# Side-chain replacements in a minibinder for a DotI/IcmL family protein

The target is a DotI/IcmL family type IV secretion protein from Enterobacteriaceae.

Target sequence: TFGSMTLSEAFNLDFVHYRKQITTLAPRFSEAGFAGYVNALQASNILDTIKKEKFNLTTTIGAGTLVNQGQMENGIWFWKFQYPVRMRLVGQTSTRPEQAFIFEITVRRVDPRIKPGGMEISQMVSRNAASGT

Starting binder: MSEEERNKALRKAIRALYRIKEILKDEGEVSSAVVKMIIRILEKVKDEEELKKLFKMLVTVLFGDNEEVEEILKEFN

Here is the predicted structure of the unmutated complex.
Amino acid sequence: TFGSMTLSEAFNLDFVHYRKQITTLAPRFSEAGFAGYVNALQASNILDTIKKEKFNLTTTIGAGTLVNQGQMENGIWFWKFQYPVRMRLVGQTSTRPEQAFIFEITVRRVDPRIKPGGMEISQMVSRNAASGT
Amino acid sequence: MSEEERNKALRKAIRALYRIKEILKDEGEVSSAVVKMIIRILEKVKDEEELKKLFKMLVTVLFGDNEEVEEILKEFN
Repeated sequence: TFGSMTLSEAFNLDFVHYRKQITTLAPRFSEAGFAGYVNALQASNILDTIKKEKFNLTTTIGAGTLVNQGQMENGIWFWKFQYPVRMRLVGQTSTRPEQAFIFEITVRRVDPRIKPGGMEISQMVSRNAASGT
Repeated sequence: MSEEERNKALRKAIRALYRIKEILKDEGEVSSAVVKMIIRILEKVKDEEELKKLFKMLVTVLFGDNEEVEEILKEFN
């Protein structure tokens, strides 16, 4: 649930508060994970549409699939999940077509004294679901 | 050689980030933790041009609603 909840918050962005929404999520990620998240938002022109055209990003996260798990060489446990994700930009007078993606995220344990919850996303990559079939 | 230019870009980015934090302090939206995370991200980048691009992307995404921040971005090039 950590992964799907974080994805849901990460890709349900309101055009008024998206900057605060994104910065509030930063502690949910490692450095590499956060860079991947920001890159995903930027690469698809999502942020320009939200900022300049006052669209809200709405997203549905499907059931996740555990595709790998293990311990890193330093003993830290990790899990790798794939989630089907459907995104739609909703404006005041128009709505863009829904797009489908597959997000692959890596979740790893972190000392809960450093990060409440004891977990972080260390990798986030995505691809179009239509091209993946 | 290129390491020295990359180090200059990093120092410039760090100064810019603290200016941005000061600009936005009254909006209550920039924490020291986020600034430090951005710095740690940039510290891992070895290439000057990649560092500049990543800095501009992160600032645009996280802080890009403010005219003073927009000016800092323009000056950074």

Every structure and binding outcome here is a computer prediction, and none has been measured.

## The central hydrophobic patch

Problem: Round 1 makes K52L/L58F in binder helix 3. Lys52 has no lasting target contact, while Leu58 rests on target Val38. What do these replacements do?

Solution: They are expected to help, and both enter the baseline, the best design so far. Binder Phe58 covers target Phe34, Ala35 and Val38, and binder Val61 gains target Gln42. The ring probably fills this patch more completely, though K52L may also contribute.

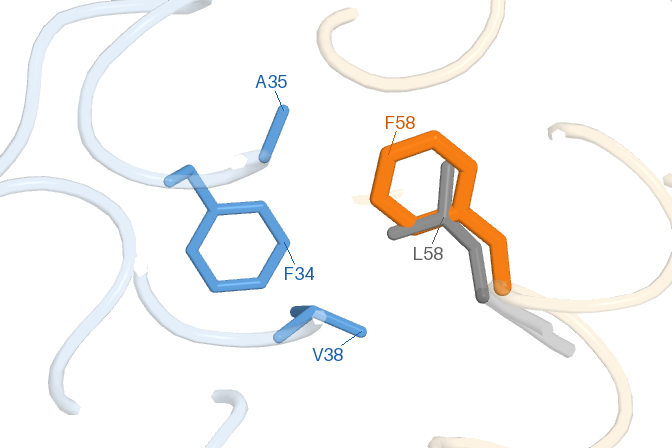
L58F beside target Phe34, Ala35 and Val38, with the old side chain gray, the new one orange and target residues blue. In every panel, a dashed line is a polar contact in that particular model; the description keeps to bonds found in a majority of the models.

Problem: Binder Phe58 covers target Phe34, Ala35 and Val38, and binder Val61 meets target Val38, Gln42 and Leu47. How does F58I/V61M fare in round 2?

Solution: The pair is expected to hurt, so the baseline stays. Binder Met61 touches target Ile22, Val38 and Leu47, but binder Ile58 only grazes target Val38. Losing the ring's coverage may outweigh contacts gained elsewhere.

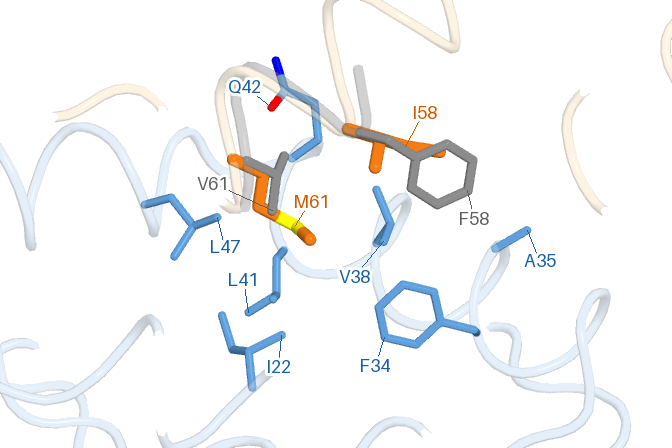
F58I/V61M with target Ile22, Phe34, Val38 and Leu47.

Problem: In binder helix 2, Val34 touches target Thr23, and Met37 touches target Ala26, Glu31 and Phe34. What follows from V34L/M37L in round 3?

Solution: Expected to help, both replacements are kept. Binder Leu34 reaches target Phe34 as well as Thr23, while binder Leu37 retains target Glu31 and Phe34. The leucines plausibly fit well together around the target's aromatic ring.

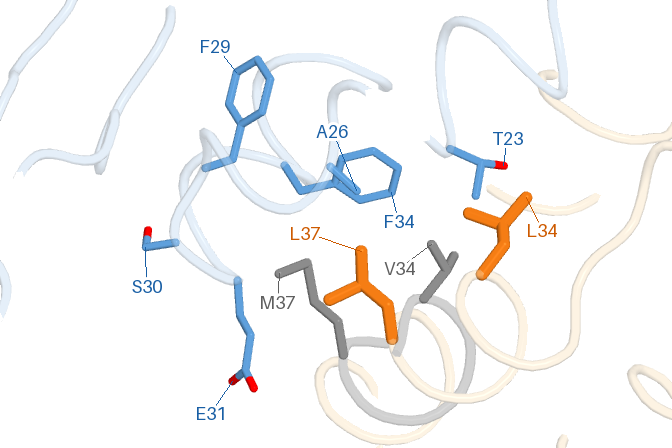
V34L/M37L with target Thr23, Ala26, Glu31 and Phe34.

Problem: Round 4 tries F58L/V61F. Binder Phe58 lies over target Phe34, Ala35 and Val38, and binder Val61 now meets target Val38, Leu41, Gln42 and Leu47. What does moving the ring do?

Solution: It is expected to hurt greatly and is discarded. Binder Leu58 keeps only target Val38. Binder Phe61 touches target Gln42 and Leu47, with a backbone hydrogen bond to Lys51, but loses Val38 and Leu41. The ring seems too bulky for the valine's niche.

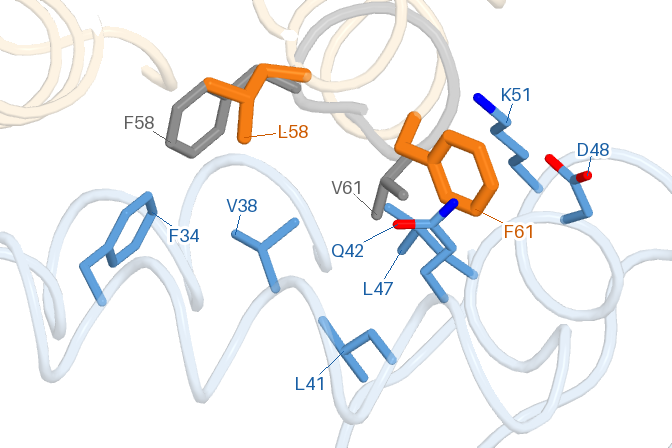
F58L/V61F with target Phe34, Val38, Gln42, Leu47 and Lys51.

Problem: Binder Leu37 sits against target Glu31 and Phe34, and binder Val61 against target Val38, Leu41, Gln42 and Leu47. What happens with L37Q/V61N in round 5?

Solution: This change is expected to hurt severely, and the baseline stands. No reliable bound arrangement emerges, so there are no new contacts to read. Polar amides are costly to bury against hydrophobic side chains, which may be the cause.

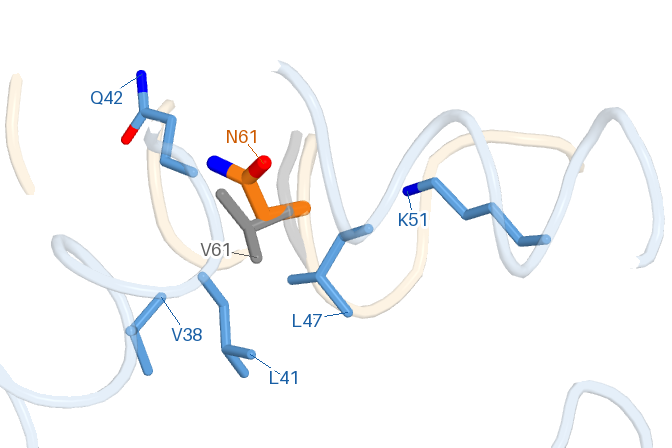
V61N with target Val38, Leu41, Gln42 and Leu47.

## The patch and its charged rim

Problem: Round 6 brings L34F/D65H. Binder Leu34 contacts target Thr23 and Phe34. Asp65, in a binder loop, hydrogen-bonds to target Tyr18, forms a salt bridge with Arg19 and touches Lys51. What is the effect?

Solution: The combination is expected to hurt and is dropped. Binder Phe34 adds target Ala26, but binder His65 simply leans on target Lys51 and Lys52. Removing a negative charge from this basic area is a likely cost.

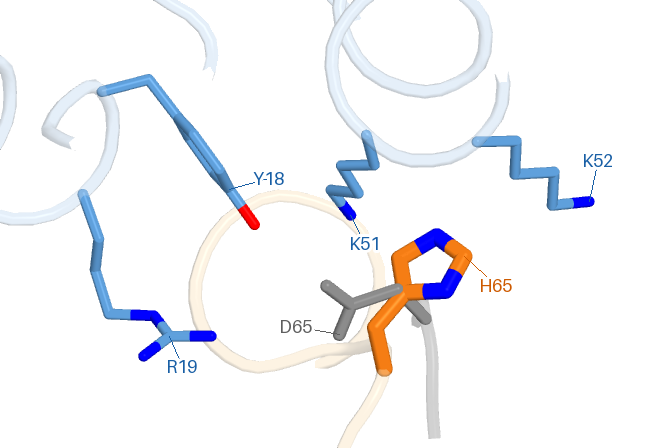
D65H with target Tyr18, Arg19, Lys51 and Lys52.

Problem: Binder Ile41 touches target Glu31, and binder Val61 sits among target Val38, Leu41, Gln42 and Leu47. How do the tyrosines of round 7, I41Y/V61Y, compare?

Solution: They are expected to hurt substantially, and neither is kept. Binder Tyr41 spreads onto target Ala32 and Ala35, and binder Tyr61 hydrogen-bonds to the target backbone at Leu41, Gln42, Ile46 and Leu47. However, binder Arg40 loses its salt bridge to target Glu31, and binder positions 57 and 61 leave target Val38. The extra bulk may disturb the existing fit.

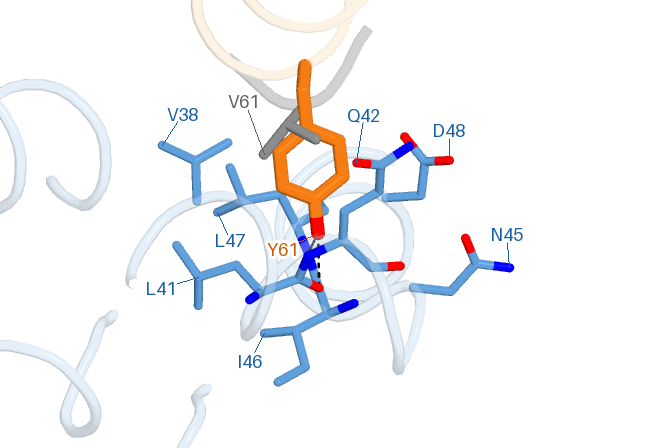
V61Y with target Val38, Leu41, Gln42, Ile46 and Leu47.

Problem: Binder Met1 has no regular target partner, and Gly64, in a binder loop, brushes target Lys51. What comes of M1S/G64A in round 8?

Solution: The pair is expected to help and joins the baseline. Binder Ser1 remains unengaged, Ala64 skims target Asp48, Lys51 and Lys52, and binder Glu70 gains a salt bridge to target Lys52. Alanine, being less flexible than glycine, may steady the loop, although its share is not isolated.

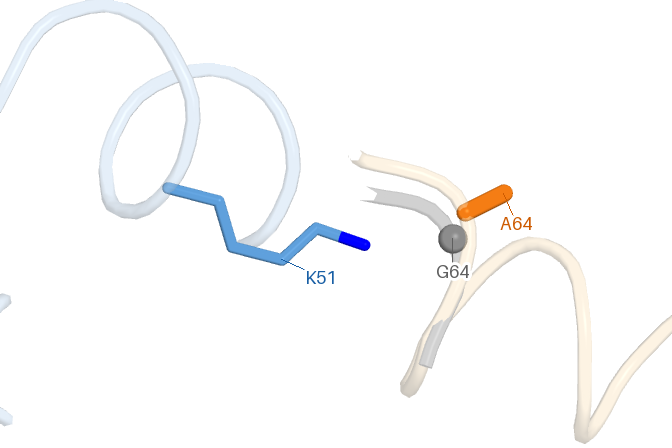
G64A beside target Lys51.

Problem: Round 9 makes V61I/E70Y. Binder Val61 contacts target Val38, Leu41, Gln42 and Leu47, with a backbone hydrogen bond to Lys51. Glu70, in binder helix 4, pairs with target Lys52. How does the design respond?

Solution: These replacements are expected to hurt a great deal, leaving the baseline unchanged. Binder Ile61 loses target Leu41 and the Lys51 bond, and binder Tyr70 finds no lasting partner. Crowding at position 61, the missing salt bridge, or both could be responsible.

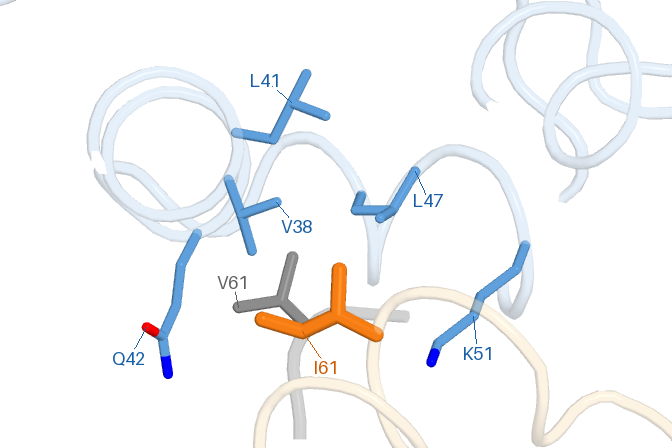
V61I with target Val38, Leu41, Gln42, Leu47 and Lys51.

Problem: Binder Arg40 forms a salt bridge with target Glu31, and binder Met57 lies along target Val38 and Asn39. What does R40K/M57E do in round 10?

Solution: It is expected to hurt and is set aside. Binder Lys40 preserves the bridge, and Glu57 touches target Val38 and Gln42 while hydrogen-bonding to Asn39. Binder Val61 and Glu70 lose their links to target Lys51 and Lys52, respectively. A charge beside target Val38 may cost more than the new bond repays.

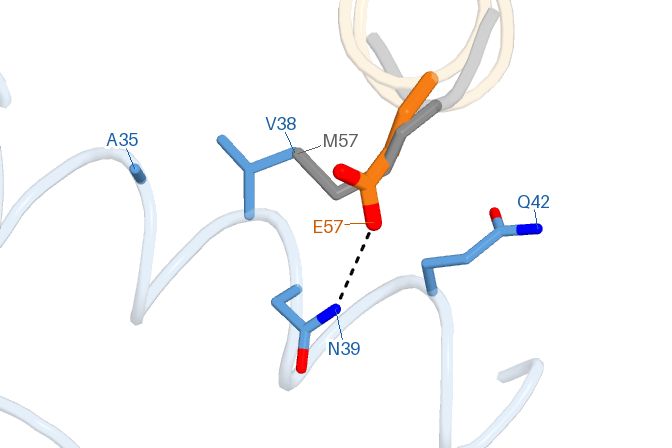
M57E with target Ala35, Val38, Asn39 and Gln42.

## Around target Arg19, and the binder's outer surface

Problem: Leu24, in binder helix 1, lightly touches target Arg19, and binder Phe63 rests against the same arginine. What about L24E/F63T in round 11?

Solution: Expected to hurt severely, the pair is rejected. The prediction cannot place the binder with confidence, so contacts offer no explanation. Removing large hydrophobic side chains might weaken the binder's own core.

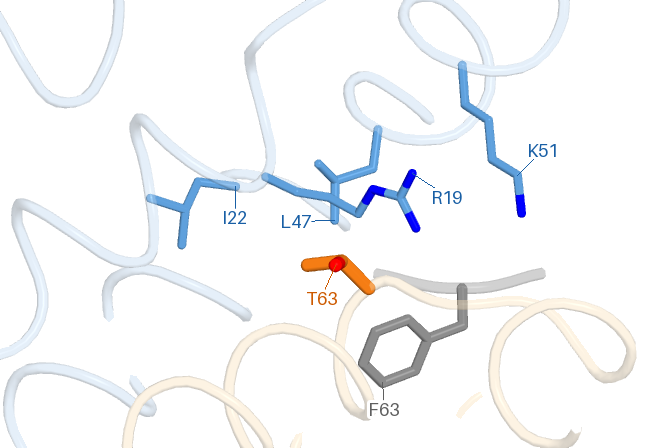
F63T with target Arg19, Ile22, Leu47 and Lys51.

Problem: Round 12 tries R40Q/F63Y, where binder Arg40 pairs with target Glu31 and binder Phe63 meets target Arg19. What is the result?

Solution: The change is expected to hurt greatly, so the baseline holds. Binder Tyr63 still meets target Arg19, but binder Gln40 scarcely reaches target Glu31, and binder Glu70 parts from target Lys52. Lost charge pairing is a plausible cause, though the added hydroxyl may matter too.

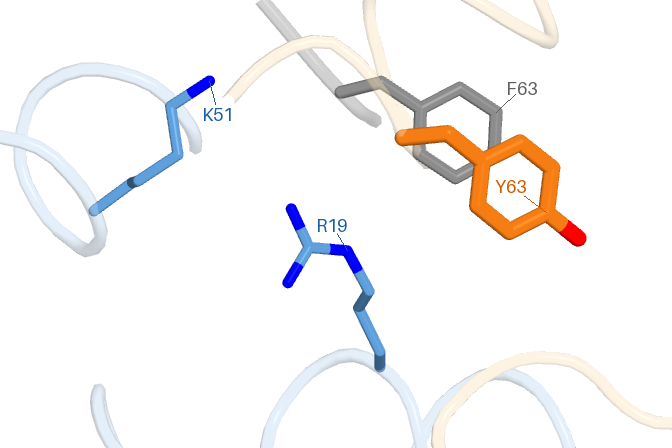
F63Y with target Arg19 and Lys51.

Problem: Gly28, in a binder loop, grazes target Arg19, while binder Leu37 sits on target Phe34. How does G28K/L37F turn out in round 13?

Solution: Together they are expected to hurt, and neither carries forward. Binder Phe37 adds target Ala26, but binder Lys28 has no stable contact, and binder Thr60, Phe63 and Glu70 lose interactions with target Lys51, Arg19 and Lys52, respectively. Repulsion between lysine and arginine, or the larger ring, may unsettle this edge.

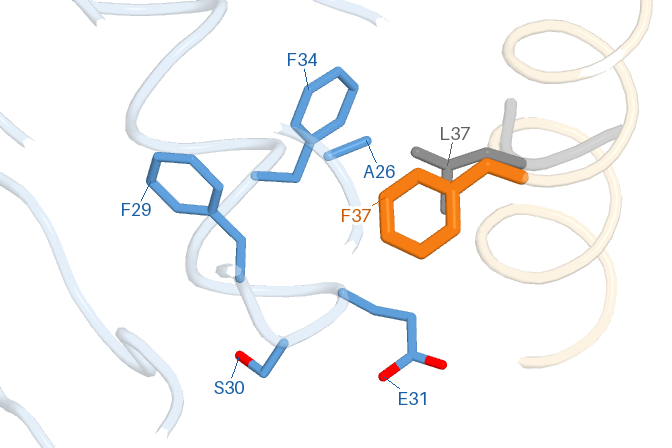
L37F with target Ala26, Glu31 and Phe34.

Problem: Neither Glu4 nor Lys21, both in binder helix 1, consistently touches the target. What does E4S/K21E do in round 14?

Solution: It is expected to help and becomes part of the baseline. Neither new residue engages the target, yet binder Glu27 gains a salt bridge to target Arg19, and binder Val30 and Leu34 reach target Lys20 and Thr23, respectively. The bridge from binder Glu70 is lost. The effect looks indirect: a less positive position 21 may suit the target's basic edge.

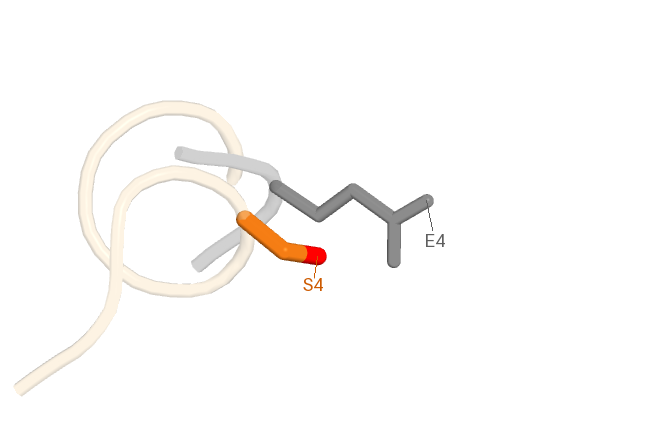
E4S, with no target residue near enough to be drawn.

Problem: Round 15 makes L34F/L62A. Binder Leu34 touches target Arg19 and Thr23, and binder Leu62 contacts target Ile22 and Val38, with a backbone hydrogen bond to Arg19. Where does this lead?

Solution: The pair is expected to hurt considerably and is not adopted. The binder shifts on the target, its Phe34 meeting target Thr23, Ala26 and Phe34 while its Ala62 merely brushes target Arg19 and Thr23. Binder Glu27 and Val30 lose their hold on target Arg19. Alanine probably leaves a gap that the ring cannot make up for.

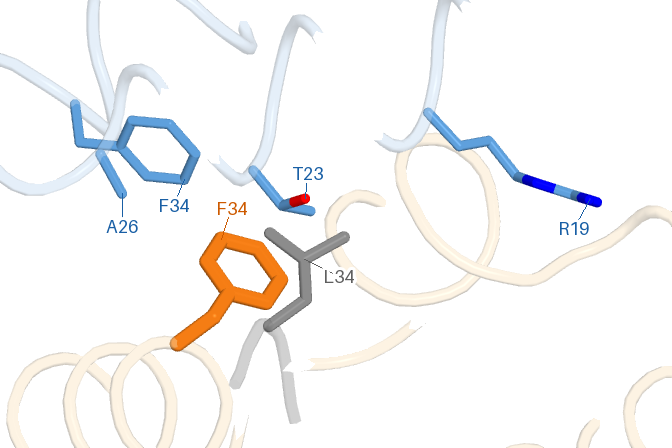
L34F with target Arg19, Thr23, Ala26 and Phe34.

Problem: In binder helix 2, Ser31 lacks a consistent target contact and Ala33 just reaches target Thr23. What does round 16, S31I/A33S, bring?

Solution: This pair is expected to help and is retained. Binder Ile31 settles against target Arg19, binder Ser33 still only skims target Thr23, and binder Met57 gains target Ala35. Isoleucine may be covering the arginine's hydrocarbon stem, though neither replacement is tested alone.

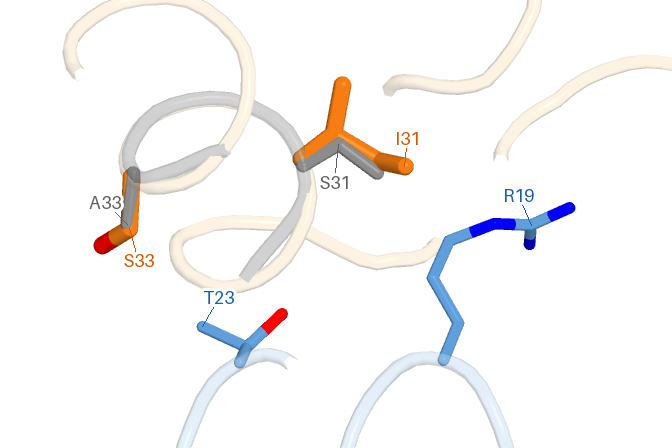
S31I/A33S with target Arg19 and Thr23.

## The whole interface

The best design comes from round 16 and carries M1S/E4S/K21E/S31I/A33S/V34L/M37L/K52L/L58F/G64A. It is predicted to bind far better than the starting binder, with a confidently modelled interface.

Final binder: SSESERNKALRKAIRALYRIEEILKDEGEVISSLVKLIIRILEKVKDEEELLKLFKMFVTVLFADNEEVEEILKEFN

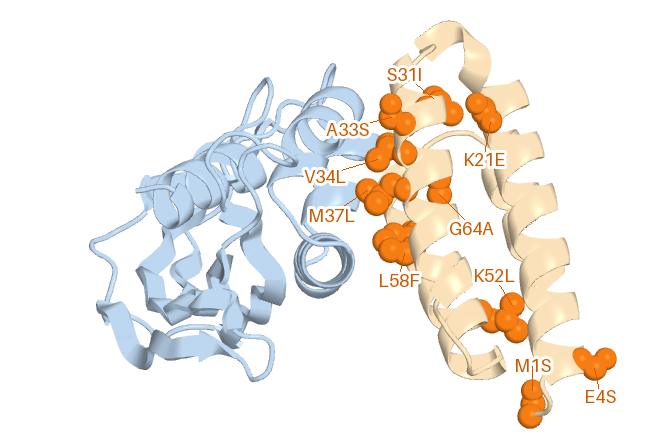
The final complex, with the target pale blue, the binder pale orange and side chains that differ from the start as orange spheres.

Because replacements come in pairs, preferences at single positions are inferences. At the centre, the predictions favor hydrophobic side chains of matched size: binder Phe58 over target Phe34, Ala35 and Val38, flanked by binder Met57, and compact binder Val61 among target Val38, Leu41, Gln42 and Leu47. They also favor leucines at binder positions 34, 37 and 62, facing target Ile22, Thr23 and Phe34.

At the rim, they favor complementary charges, with binder Arg40 and Lys44 at target Glu31, and binder Glu27 and Asp65 at target Arg19. Binder Val30, Ile31 and Phe63 give that arginine nonpolar cover.

The predictions disfavor designs that enlarge binder position 61 or make it polar, shrink 58 or 62, put rings at 34 or 37, charge 57, or remove the charge at 40 or 65, even when new contacts appear in exchange.